# Substitutions in a nanobody designed against cytochrome c

The target was cytochrome c: MHVISWGLISLLSVSLYAAPSGETLFQGNCVTCHDYTKTLSAPAIKEIQARYKNVFQTKEAFVSFTVRWLNAPDAKRAILQDAVKKFELMPTIGVDQESLEAIAEFLYDGSF

The starting design was a 119-residue nanobody: QVKLQESGGGLVQPGGSLRLSCASSVPIDDLLSMGWYRQAPGKQRELVAGIYNNGLTDYADSVKGRFTISRDDAKNTVFLQMNSLTTEDTAVYYCNAGLISGINYLQYWGQGTQVTVSS

The predicted pose of the binder on its target:
């Protein structure tokens, strides 16, 4: 006597994709040019963080300026004008506003 | 060399308003930033408000909603409108300018203007 199990509970593998972290977004969009510690084809992130923190007195200013820069790089408005002269103006990276904010917060909060 | 000249400080009653001005000896479009810091007796100098060359403004939490920074590029001048003043706003207010020159970040300071809020 085989009892037909009503255990047709489909294991629905619900893949919940959390929004990527700022670190993950940085690594996917930025790290090809921006190494964490070495200035090769673009300034190292450690240098960018230090020079930005010297200029911006609050996290809010740091993050907001970075997002505006990433949306529309402008040589006249660069913090690292020496880097723009050496490496040329950074291109836009074509990601949405929320992703740019996550990247900028990672740049502020990260340990490099 | 950037020279900064503050004006507009003075004595005002609580709830009153003042407008500070800071004239720059160079075009302010050539600066990274201008802003205001203040120092009360016995305290460290603190940011009050800043305005950057991309239009971004920044405010200390203690002044948000009461103070407004603005710039007039034609006059090479930055303003601080200070409303709803309290005795805690009593300080010397210093104009600051930031300049990027090559690899250097240079800061310039005015001589300061006294703001006193007292009944």

The site combined hydrophobic target residues (V55, F56, A61, F65, I79) with polar loop residues (Q57, T58) and charged helical ones (R68, R77, D82). The nanobody's CDR2 faced the stretch from F56 to R77, CDR1 met V55, K76 and I79, and CDR3 reached target N54, V55, Q81 and D82. Numbering is sequential along each chain, not by an antibody scheme.

All structures and binding changes described here were computed, not measured. Each variant was made from, and compared with, the working design, meaning the best so far.

## D29F and L56A

D29F in CDR1 with L56A in CDR2 left predicted binding about the same. Position 29 lost its salt bridge to target K76. Leucine 56 had rested against target A61, S64, F65 and R68, whereas alanine reached only S64. Binder Y52 newly met target F65, perhaps compensating. The starting design was retained.

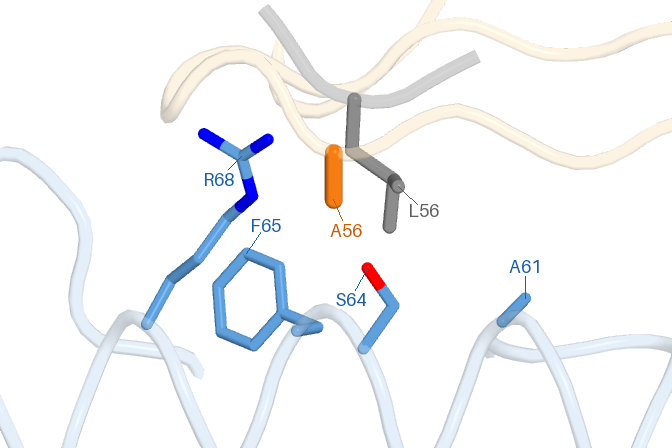
L56A beside target A61, S64, F65 and R68, with the old side chain gray, the new one orange and target residues blue. Here and below, any dashes link polar atoms that lie close in one sampled model; only those that persist from model to model count as bonds in the text.

## D29N, L32F and L56E

Combining D29N and L32F in CDR1 with L56E gave a poorer predicted binder. It could not be placed reliably, so its contacts are unknown. Removing the charge that paired with target K76, or putting a carboxylate beside target F65, may have contributed.

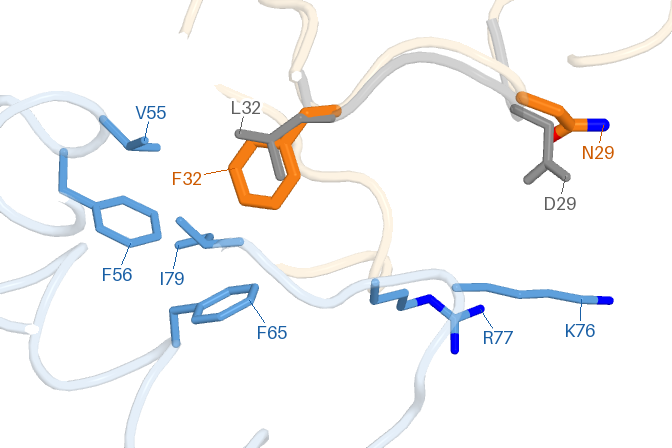
L32F and D29N near target V55, K76 and I79.

## D58E and I103P

D58E in CDR2 and I103P in CDR3 made a better predicted binder, which became the working design. Glutamate kept aspartate's hydrogen bond to target T58 and added one to that residue's backbone, plausibly through its longer reach. Proline preserved the packing against target D82 and gained a backbone hydrogen bond with target R51.

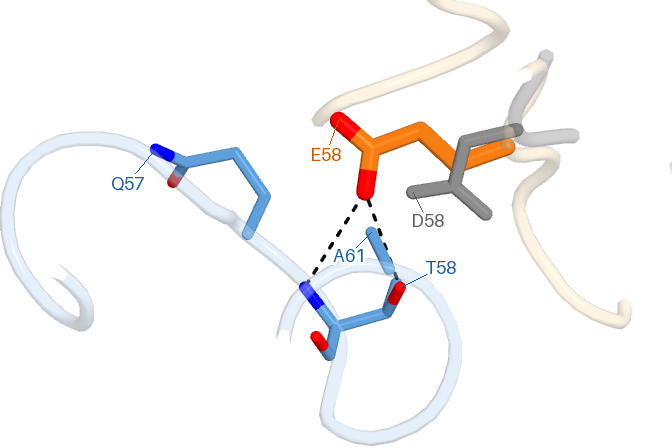
D58E beside target Q57, T58 and A61.

## N53D, L56W and G102H

The variant carrying N53D and L56W in CDR2 and G102H in CDR3 was a far poorer predicted binder. No dependable model of the complex emerged. Binder N53 had lain against target R77, and G102 had grazed target R51, Q81 and D82. The two new rings may have crowded the interface.

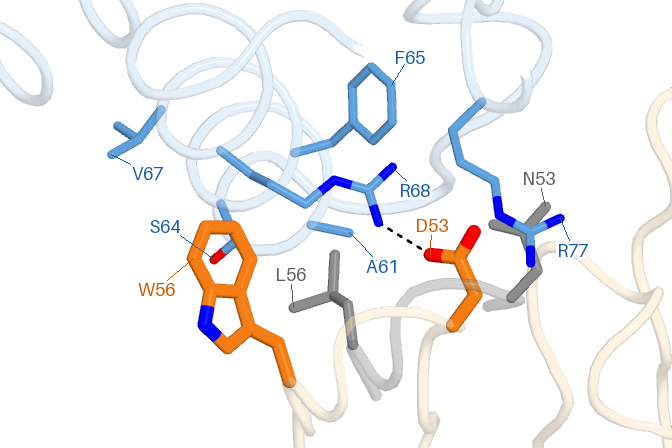
L56W and N53D near target F65, R68 and R77.

## L32I, N53D and I100T

A poorer predicted binder resulted from L32I, N53D and the CDR3 substitution I100T. Isoleucine 32 exchanged target I79 for F65, aspartate formed salt bridges with target R68 and R77, and threonine hydrogen-bonded to target Q81 and the A78 backbone. However, binder N54 lost its backbone hydrogen bond to target R68, and L56 left target S64 and F65. The new polar bonds apparently did not repay these losses.

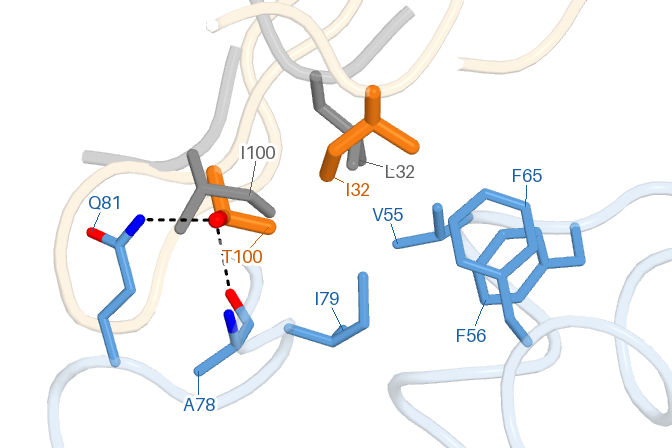
I100T and L32I among target V55, F65, A78, I79 and Q81.

## L32N, I100V and G102H

With L32N, I100V and G102H, the nanobody became a much poorer predicted binder. Its position on the target was uncertain. Leucine 32 had covered target V55 and I79, a hydrophobic pair that polar asparagine would probably suit less well.

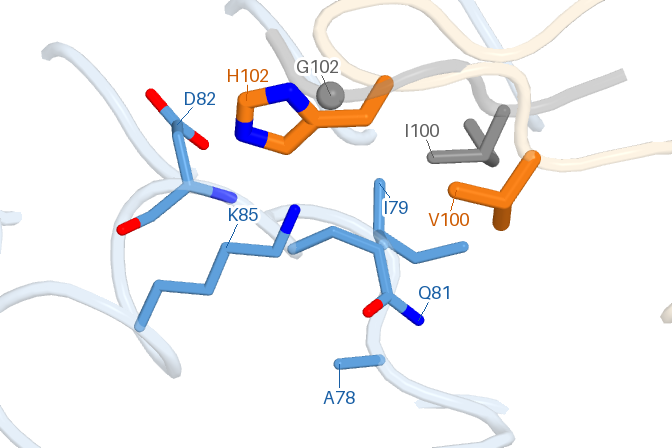
G102H and I100V near target I79, Q81 and D82.

## Y52F and N54T

The CDR2 substitutions Y52F and N54T yielded a better predicted binder and were carried forward. Phenylalanine still met target F56, so that contact did not need the hydroxyl. Threonine retained the backbone hydrogen bond to target R68 and added packing against R68 and R77, whose long side chains offer nonpolar surface. Binder E58 also gained packing and a hydrogen bond at target Q57.

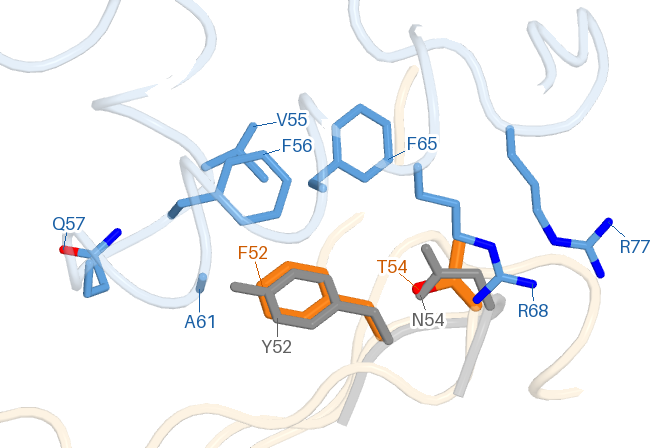
N54T and Y52F with target F56, R68 and R77.

## T54E and G102K

T54E paired with G102K produced a poorer predicted binder. Glutamate formed a salt bridge with target R77 but gave up threonine's contacts with R68. Lysine only brushed target Q81, so its added charge found no evident partner.

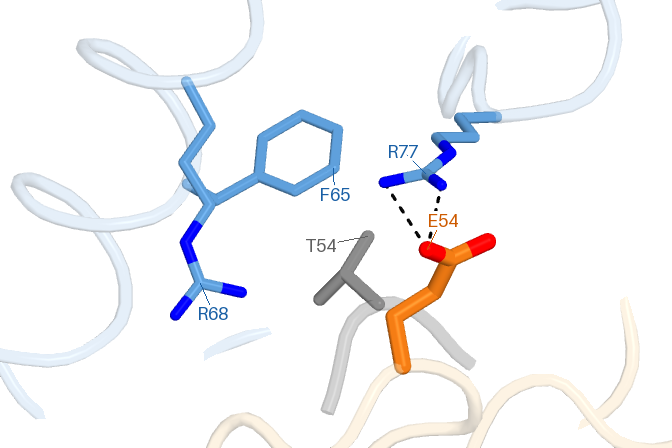
T54E beside target F65, R68 and R77.

## T57P and E58F

Introducing T57P and E58F into CDR2 made a far poorer predicted binder, with no trustworthy placement. Phenylalanine cannot supply glutamate's hydrogen bonds to target Q57 and T58. Binder T57 had no stable target contact, although proline there could have distorted the backbone.

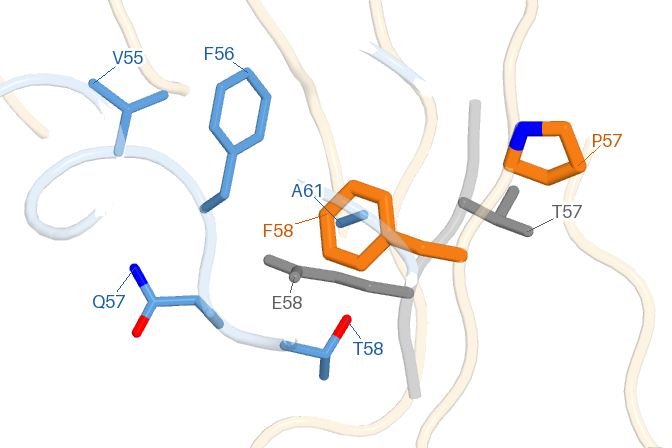
E58F and T57P near target Q57, T58 and A61.

## D29W, T54R and L56Y

D29W, T54R and L56Y together gave a much poorer predicted binder. The model settled on no reliable arrangement. Arginine would have brought positive charge toward target R68 and R77, and tyrosine may have fitted badly where leucine met target A61, S64 and F65.

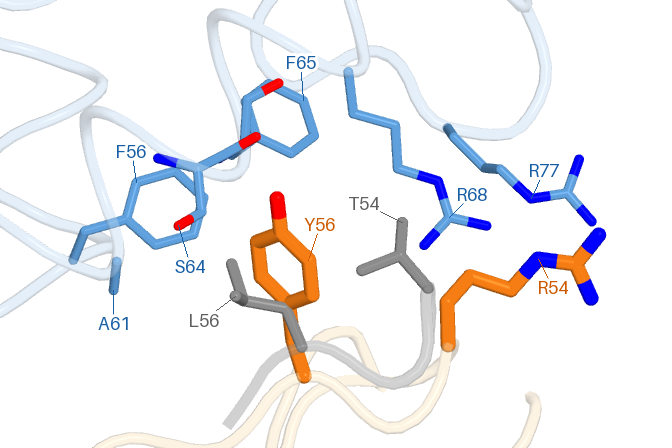
L56Y and T54R near target A61, F65, R68 and R77.

## F52Y and E58D

Restoring two starting residues through F52Y and E58D led to a poorer predicted binder. Tyrosine kept target F56 and added A61. The shorter aspartate still bonded to target T58, but lost the hydrogen bonds to the Q57 and T58 backbone and lay near target E60, a possible source of repulsion.

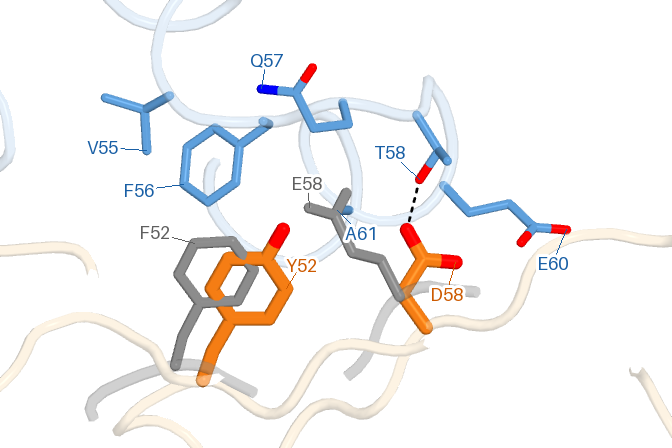
E58D and F52Y with target F56, Q57, T58 and E60.

## E58D and P103I

The reversions E58D and P103I also made a poorer predicted binder. Position 58 again lost its hold on the target backbone, and position 103 lost its hydrogen bond with target R51. This agreed with the pair's earlier benefit without separating their contributions.

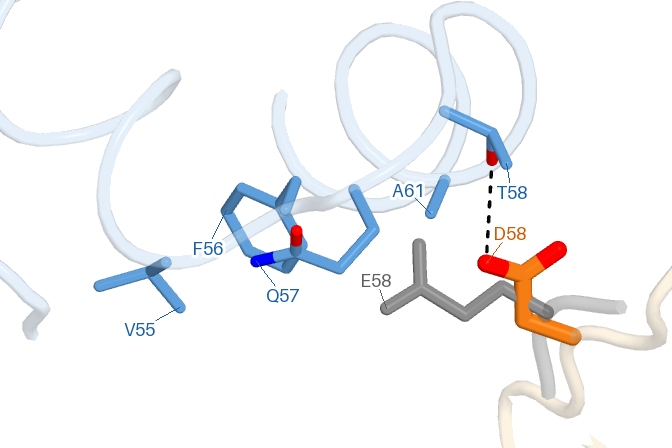
E58D beside target Q57, T58 and A61.

## L56Y and I100V

A far poorer predicted binder came from L56Y with I100V. Unlike leucine, tyrosine met target E60 and missed F65, while binder E58 lost target Q57 and T54 lost target R77. Valine kept target Q81 and added I79, making disruption by the tyrosine the likelier explanation.

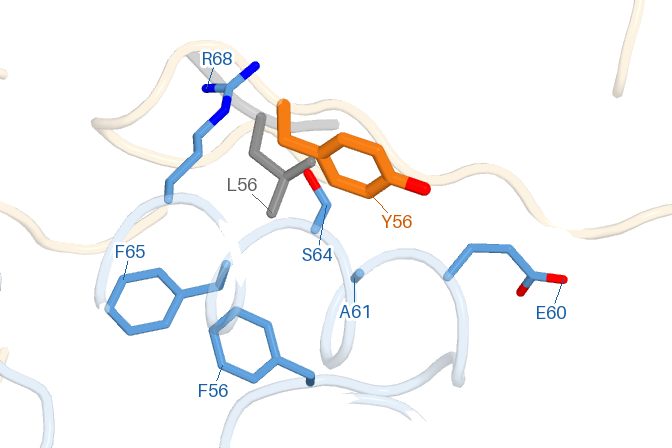
L56Y among target E60, A61, S64 and F65.

## T54D, G102H and Y105L

T54D with the CDR3 substitutions G102H and Y105L was a poorer predicted binder. Aspartate replaced the backbone hydrogen bond to target R68 with a salt bridge, histidine bonded to target D82, and leucine kept tyrosine's contacts with target N54 and V55. Losses elsewhere, including binder L32 against target I79 and P103 with target R51, may have outweighed the gains.

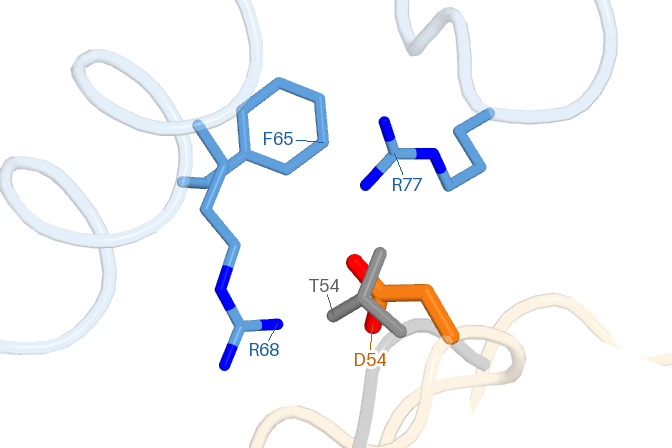
T54D beside target F65, R68 and R77.

## L32F, F52V and T54F

L32F, F52V and T54F produced a better predicted binder, the new working design. Phenylalanine 32 kept target V55 and I79, and the smaller valine still reached target F56. Phenylalanine 54 lost threonine's contacts with target R68 but lay against F65 and R77. Binder L56 picked up target R68 and I100 met target I79, while P103 lost its bond with target R51. Better hydrophobic packing plausibly outweighed the lost hydrogen bonds, though no single substitution can be credited.

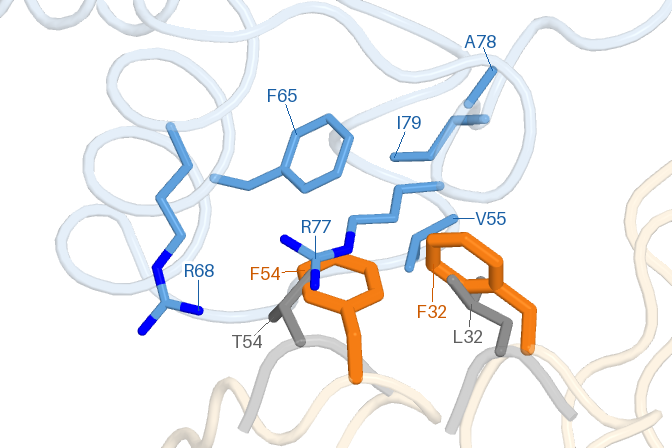
L32F and T54F among target V55, F65, R77 and I79.

## L56F and E58S

The L56F and E58S variant was a far poorer predicted binder and could not be positioned with confidence. Serine was probably too short to reproduce glutamate's bonds to target Q57 and T58, and a rigid ring had again replaced leucine 56.

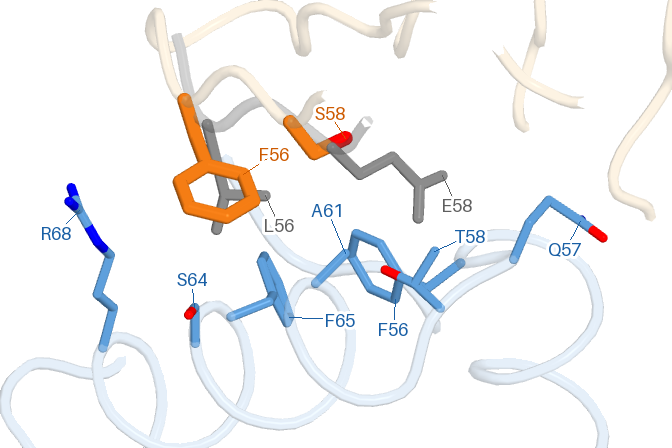
L56F and E58S near target Q57, T58, A61 and F65.

## F54N and Y105K

Replacing two aromatics through F54N and Y105K gave a much poorer predicted binder. Its contacts could not be assigned. The rings had covered target F65 and R77, and target N54 and V55, respectively, and polar replacements presumably served that packing less well.

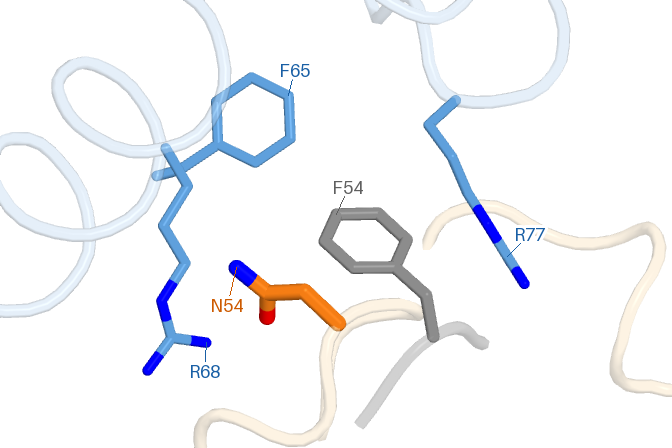
F54N beside target F65, R68 and R77.

## F54Y and L56Y

F54Y together with L56Y made a far poorer predicted binder. Tyrosine 54 kept target F65 and R77 and added R68, but tyrosine 56 lost both F65 and R68. Binder V52 and E58 left target F56, and framework K64 lost its salt bridge to target E60, suggesting a wider shift around CDR2.

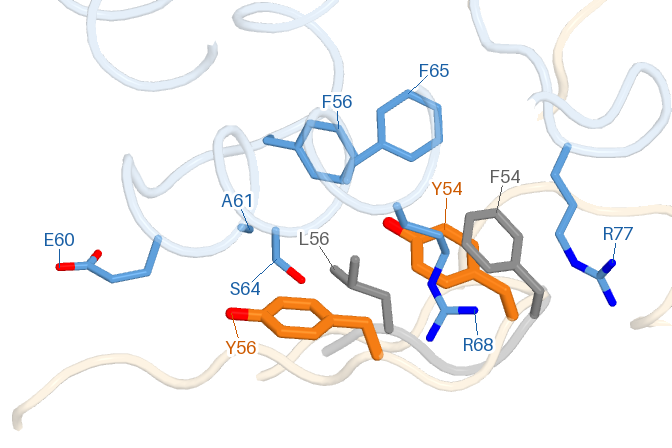
L56Y and F54Y among target A61, S64, F65, R68 and R77.

## The final design and the target's preferences

The best design carried L32F, Y52V, N54F, D58E and I103P. It was a far better predicted binder than the start, with a confidently modelled interface.

Its sequence was: QVKLQESGGGLVQPGGSLRLSCASSVPIDDLFSMGWYRQAPGKQRELVAGIVNFGLTEYADSVKGRFTISRDDAKNTVFLQMNSLTTEDTAVYYCNAGLISGPNYLQYWGQGTQVTVSS

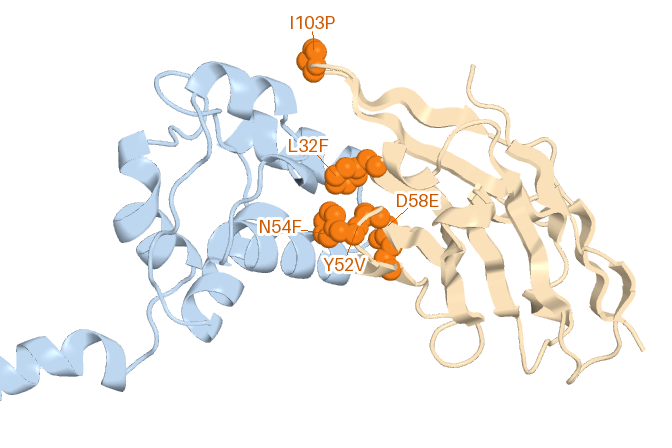
The final complex, with the target pale blue, the binder pale orange and side chains that differ from the start as orange spheres.

The predictions favored broad hydrophobic packing: binder F32 against target V55 and I79, V52 against target F56, and F54 against target F65 and R77. In CDR3, I100 covered target I79 and Q81, and Y105 covered target N54 and V55. Leucine suited binder position 56, along the target helix from A61 to R68.

The favored polar anchor was glutamate at binder position 58, long enough to hydrogen-bond to the backbone of target Q57 and T58. Framework Y37 and L47 also met target Q57, and K64 paired with target E60. Proline 103 arrived with the glutamate, but its own contribution remained unclear.

The predictions disfavored aromatics at binder position 56, which appeared only in far poorer variants, although alanine was tolerated once. Variants that replaced E58, enlarged G102 or put a charge at position 53 or 54 also fell behind, even when new salt bridges formed. Because substitutions always came in groups, these preferences are inferences from recurring patterns.